Biochemist: A strand glutamate, flanked by a glutamine and an arginine, marks this site on ThiS, a sulfur carrier protein from Planctomycetaceae.

The target is MAELNAQQSPGEIVVTINSQERSLPVEMNLTQLIELLKLEPRYLAIELNGQVISRKLHATTRLTEGDVLEVVTLVGGG

The starting nanobody is DVQLVESGGGLVQPGGSLRLSCAASESIADIKMLAWYRQGPGEQRELVAVIHSNGITRYADSVKGRFTISRDNAKNMVYLLMSNLRPEDTAVYYCNRLRRAPWGQGTQVTVSS

Structural biologist: Structures and outcomes here are all computed, with no experiment to confirm them. Numbering runs sequentially along each chain, without an antibody scheme.

Biochemist: What does Met33→Arg do in the binder's CDR1? The starting design has no reliable pose, so methionine has no known partners.

Structural biologist: The mutant is predicted to bind more tightly and becomes the best design so far. Arginine forms a salt bridge with the target's Glu21, hydrogen-bonds to Thr16 and rests on Gly66, which probably anchors the nanobody.

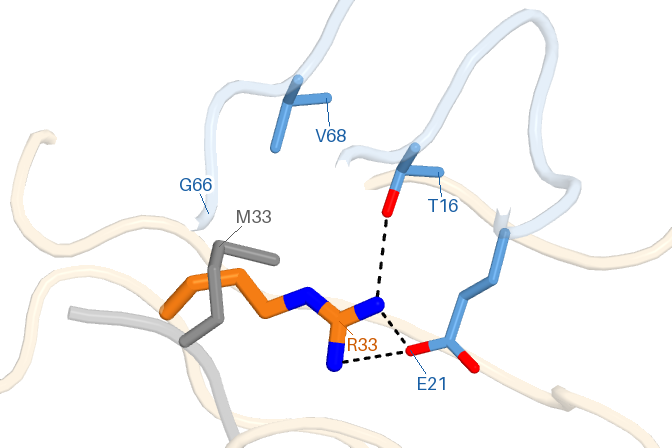
Met33→Arg, with the old side chain gray, the new one orange and target Thr16, Glu21, Gly66 and Val68 blue. Here and below, any dashes link polar atoms that lie close in one sampled model; the discussion ignores those that don't recur across predictions.

Biochemist: And Arg33→Trp, replacing the residue that touches those three?

Structural biologist: It ranks far worse, with no dependable pose. A bulky, neutral ring presumably cannot replace the charge pairing.

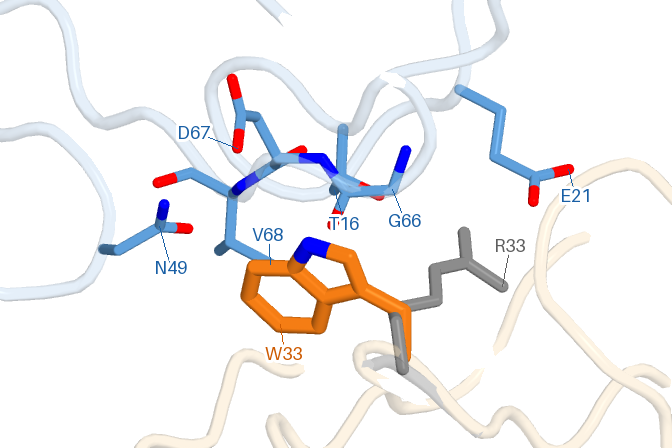
Arg33→Trp, overlaid on the earlier pose near target Thr16, Glu21 and Gly66.

Biochemist: In CDR2, Asn54 hydrogen-bonds to the backbone of target Asn49. What about Asn54→Asp?

Structural biologist: Expect a much weaker binder; the model cannot place it confidently. Aspartate lacks the amide's hydrogen-bond donor and adds negative charge near an acidic surface, and either could hurt.

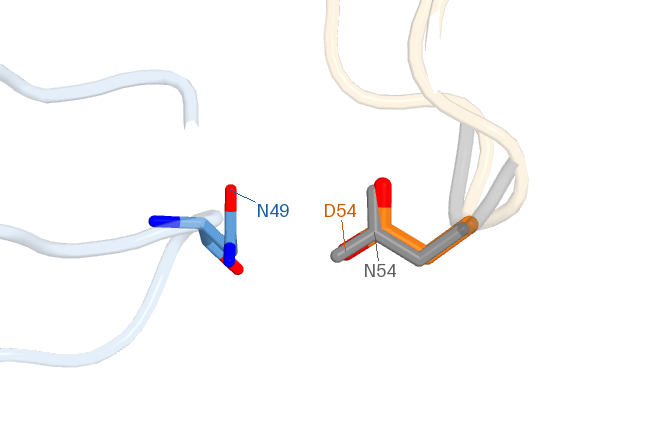
Asn54→Asp, overlaid on the earlier pose beside target Asn49.

Biochemist: Nearby, His52 packs against target Asn49 and Val68 and hydrogen-bonds to the former. How does His52→Leu fare?

Structural biologist: It comes out ahead in the prediction and is carried forward. Leucine touches both residues without the hydrogen bond, while binder Leu47 loses contact with target Glu21. A nonpolar fit against Val68 seems to matter more than that bond.

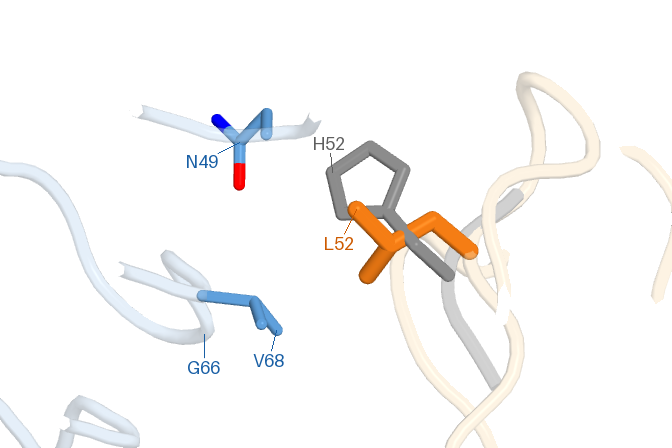
His52→Leu, with target Asn49, Gly66 and Val68.

Biochemist: Arg58 in CDR2 makes salt bridges with target Glu47 and Glu70. What happens with Arg58→Lys?

Structural biologist: That is expected to reduce affinity. The pose changes, and lysine pairs with target Asp67, hydrogen-bonds to Thr64 and the Glu65 backbone, and touches Asn49 and Gly66. Arginine's broad guanidinium group may be needed to span both glutamates.

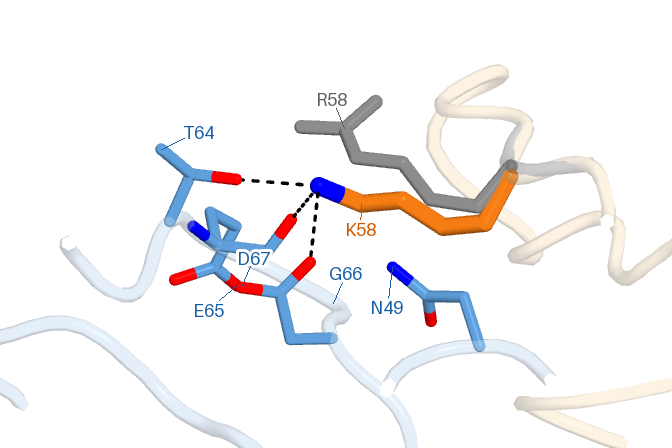
Arg58→Lys, with the old binder overlaid on the new pose near target Thr64, Glu65 and Asp67.

Biochemist: Its neighbor Tyr59 uses its backbone to hydrogen-bond to target Ser19. And Tyr59→His?

Structural biologist: The ranking is essentially unchanged, so tyrosine stays. Histidine keeps the bond, as one would expect of a main-chain contact.

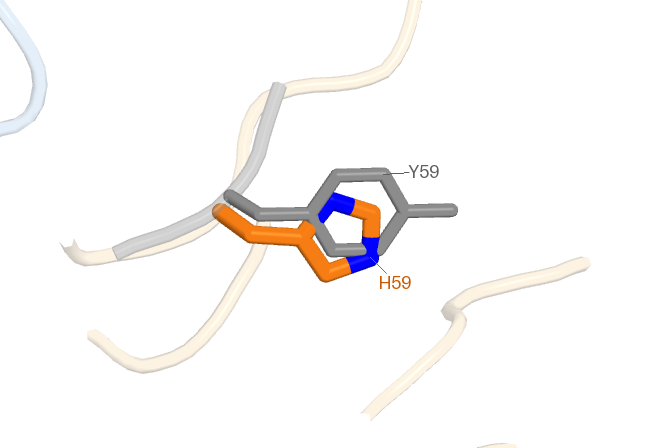
Tyr59→His, with no target residue close enough to draw.

Biochemist: What about Leu52→Arg, where leucine lies against target Asn49 and Val68?

Structural biologist: The mutant is predicted to bind far more weakly and has no settled pose. A long, charged side chain probably fits poorly where histidine and leucine can pack.

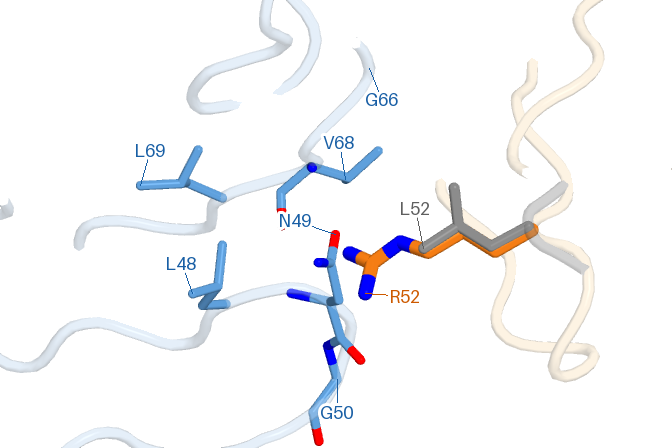
Leu52→Arg, overlaid on the earlier pose near target Asn49, Gly50 and Val68.

Biochemist: Arg33 still engages target Thr16, Glu21 and Gly66. How does Arg33→Asn compare?

Structural biologist: It falls far behind in the prediction, without a trustworthy pose. Though polar, asparagine is uncharged and likely too short to link Thr16 and Glu21.

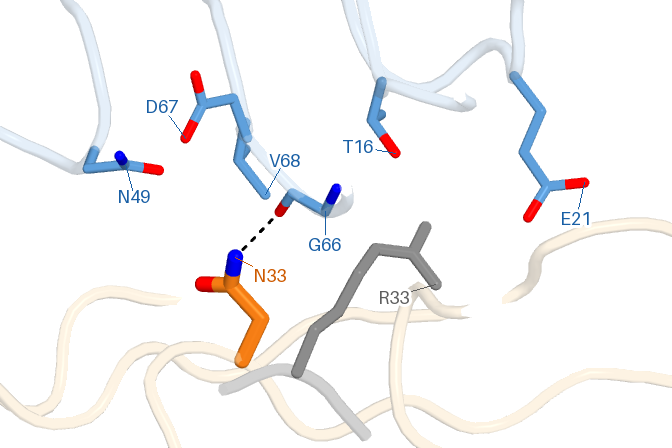
Arg33→Asn near target Thr16, Glu21 and Gly66.

Biochemist: In CDR3, Leu98 touches target Val14 and Glu65. What does Leu98→Thr do?

Structural biologist: This mutation is expected to enhance affinity, and it joins Arg33 and Leu52 in the best design so far. Threonine touches only Val14. Perhaps it helps to withdraw a greasy side chain from the charged Glu65.

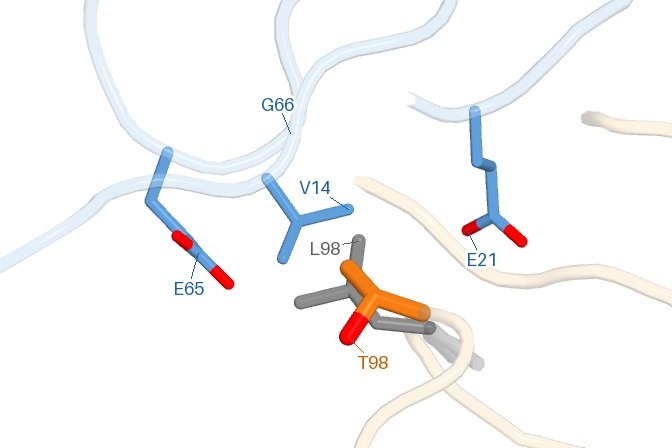
Leu98→Thr, with target Val14, Glu21, Glu65 and Gly66.

Biochemist: Ser53 in CDR2 has no consistent partner on the target. And Ser53→Lys?

Structural biologist: It ranks about level, and serine is kept. Lysine finds no steady partner either, so extra positive charge alone seems to offer little.

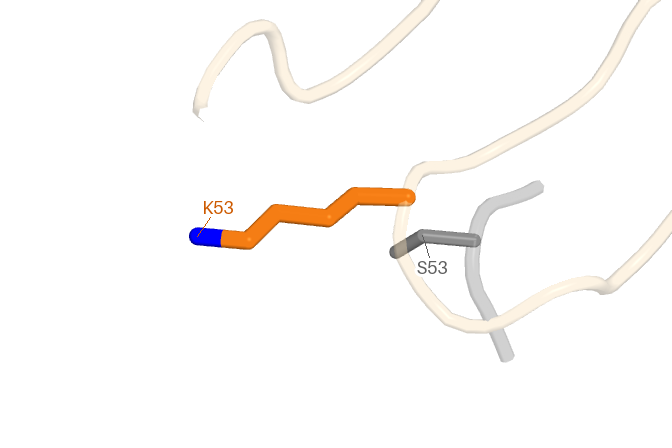
Ser53→Lys, with no target residue within drawing range.

Biochemist: Then Arg33→Lys, again changing the partner of target Thr16, Glu21 and Gly66?

Structural biologist: The prediction is for weaker binding. Lysine keeps the Glu21 salt bridge and the Gly66 contact, and binder Leu47 touches Glu21 again, but the Thr16 hydrogen bond disappears. Charge apparently does only part of arginine's job.

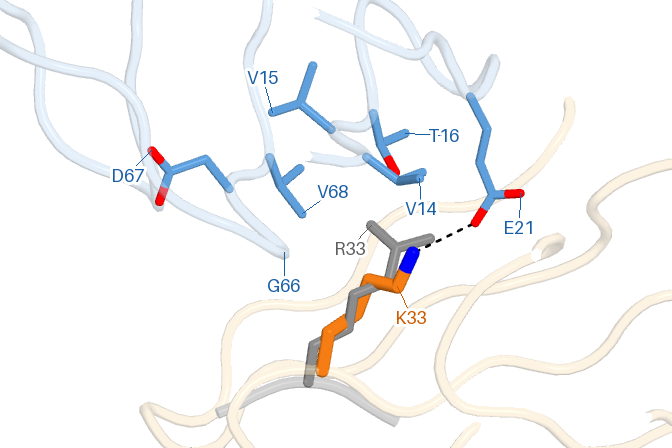
Arg33→Lys, with target Thr16, Glu21 and Gly66.

Biochemist: Thr98 rests on target Val14. What comes of Thr98→Val?

Structural biologist: It ranks worse. Valine touches both Val14 and Glu65, as leucine does, and binder Arg99 loses a hydrogen bond to the Glu21 backbone. Since valine and threonine are similar in shape, the hydroxyl probably matters.

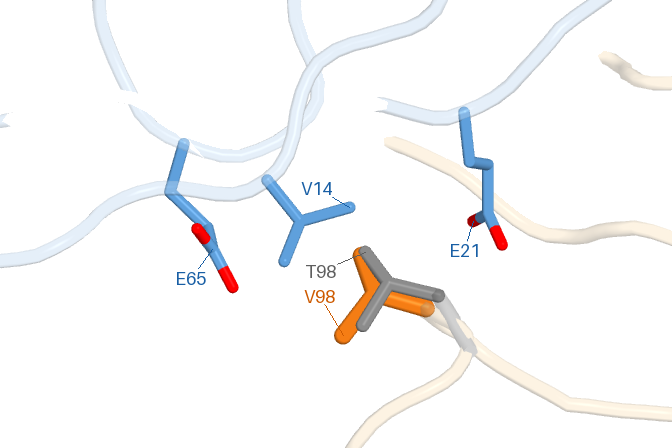
Thr98→Val, with target Val14, Glu21 and Glu65.

Biochemist: Lys32 in CDR1 forms a salt bridge with target Asp67 and hydrogen-bonds to Thr64 and the Glu65 backbone. What about Lys32→Arg?

Structural biologist: This is expected to be a weaker binder. Arginine makes all the same contacts, so they do not explain the drop.

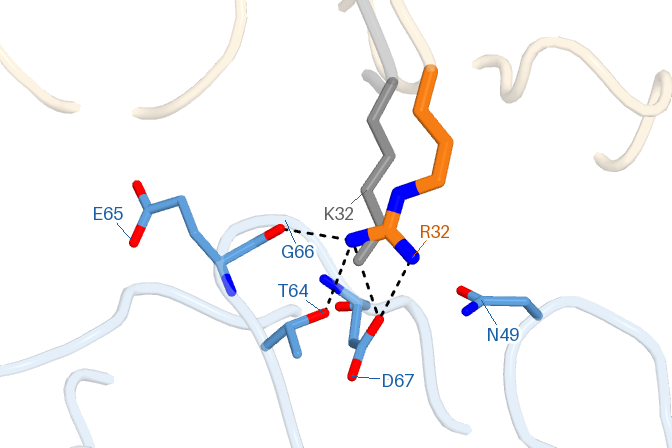
Lys32→Arg, with target Thr64, Glu65 and Asp67.

Biochemist: Arg99 in CDR3 lies along target Glu21 and Arg22, hydrogen-bonding to Ser23 and to Glu21, backbone included. How does Arg99→Met do?

Structural biologist: It comes out behind in the prediction. Methionine packs against Val14, Glu21, Arg22 and Ser23 and still bonds to Glu21 through its own backbone, while binder Val50 now touches target Val68. The other hydrogen bonds vanish, and added packing apparently cannot compensate.

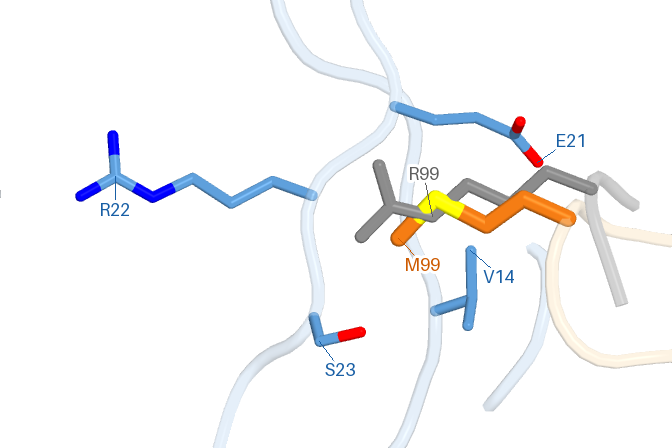
Arg99→Met, with target Val14, Glu21, Arg22 and Ser23.

Biochemist: And Thr98→Asn, at the contact with target Val14?

Structural biologist: Predicted affinity falls. Asparagine keeps that contact and gains a hydrogen bond to Glu65, but binder Arg99 again loses its bond to the Glu21 backbone. Polarity alone seems insufficient; threonine may better position the loop.

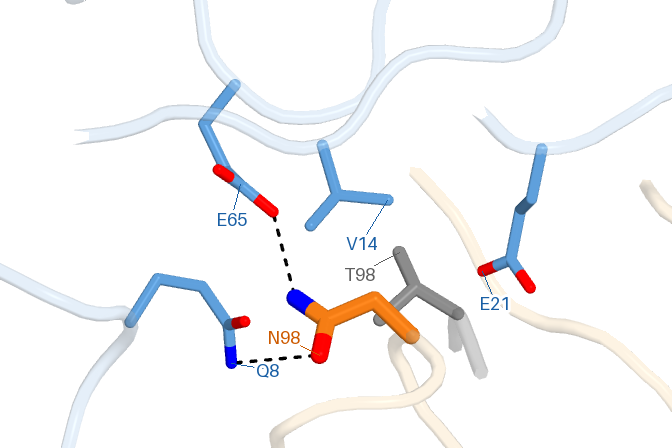
Thr98→Asn, with target Val14, Glu21 and Glu65.

Biochemist: What does Arg33→Met do in this background, where arginine meets target Thr16, Glu21 and Gly66?

Structural biologist: It ranks much worse, and methionine touches only Gly66. In CDR3, Thr98 gains a hydrogen bond to target Glu65, while Arg99 picks up Val14 and loses its bond to the Glu21 backbone. Leu52 and Thr98 apparently cannot make up for arginine's polar contacts.

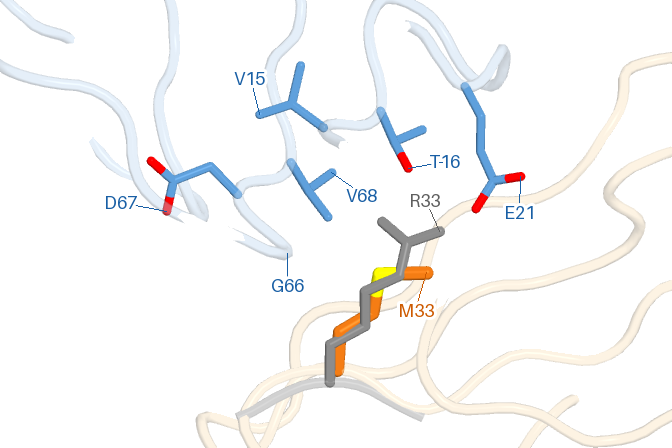
Arg33→Met, with target Thr16, Glu21 and Gly66.

Biochemist: And Arg99→Tyr, replacing the residue that runs along target Glu21, Arg22 and Ser23?

Structural biologist: A large loss of affinity is predicted. Tyrosine only grazes target Ala6, Val14 and Glu21. Its rigid ring probably cannot follow the strand as flexible arginine and methionine do.

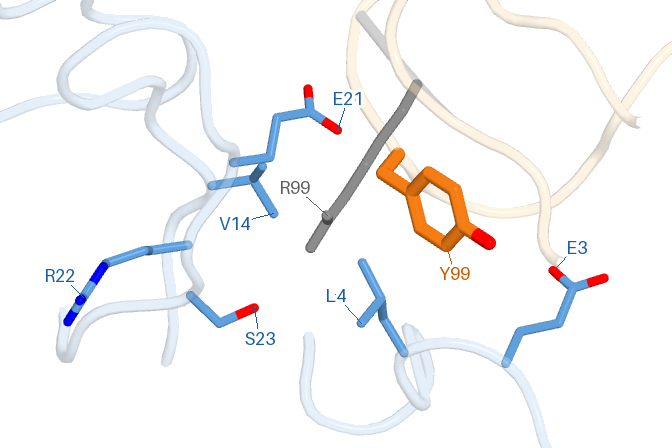
Arg99→Tyr, with target Val14, Glu21, Arg22 and Ser23.

Biochemist: Which design is best overall?

Structural biologist: The one combining Met33→Arg, His52→Leu and Leu98→Thr. It ranks far better than the start and has a confidently predicted interface.

Its sequence is DVQLVESGGGLVQPGGSLRLSCAASESIADIKRLAWYRQGPGEQRELVAVILSNGITRYADSVKGRFTISRDNAKNMVYLLMSNLRPEDTAVYYCNRTRRAPWGQGTQVTVSS

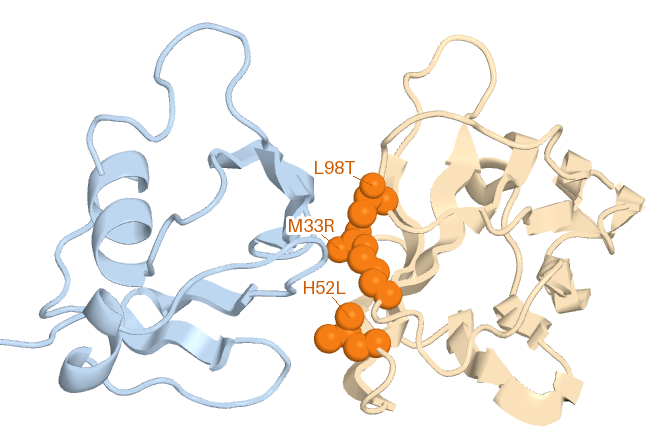
The final complex, with the target pale blue, the binder pale orange and the changed side chains as orange spheres.

Biochemist: So what does this target want from a binder?

Structural biologist: The predictions favor positive side chains matched to particular acidic partners: Arg33 for target Glu21 and Thr16, Arg58 for Glu47 and Glu70, and Lys32 for Asp67. They also favor Arg99 hydrogen-bonding along the Glu21 strand, nonpolar Leu52 against Val68, small, polar Thr98 beside Val14, and neutral Asn54 at the Asn49 backbone. Binder Tyr37, Ile56 and Arg100 contact target Glu21, Gly50 and Glu65 respectively, but remain untested.

Binder positions 53 and 59 tolerate the changes tried. The predictions argue against swapping lysine and arginine at 32, 33 or 58, and most strongly against neutral residues at 33, arginine at 52, aspartate at 54 and tyrosine at 99.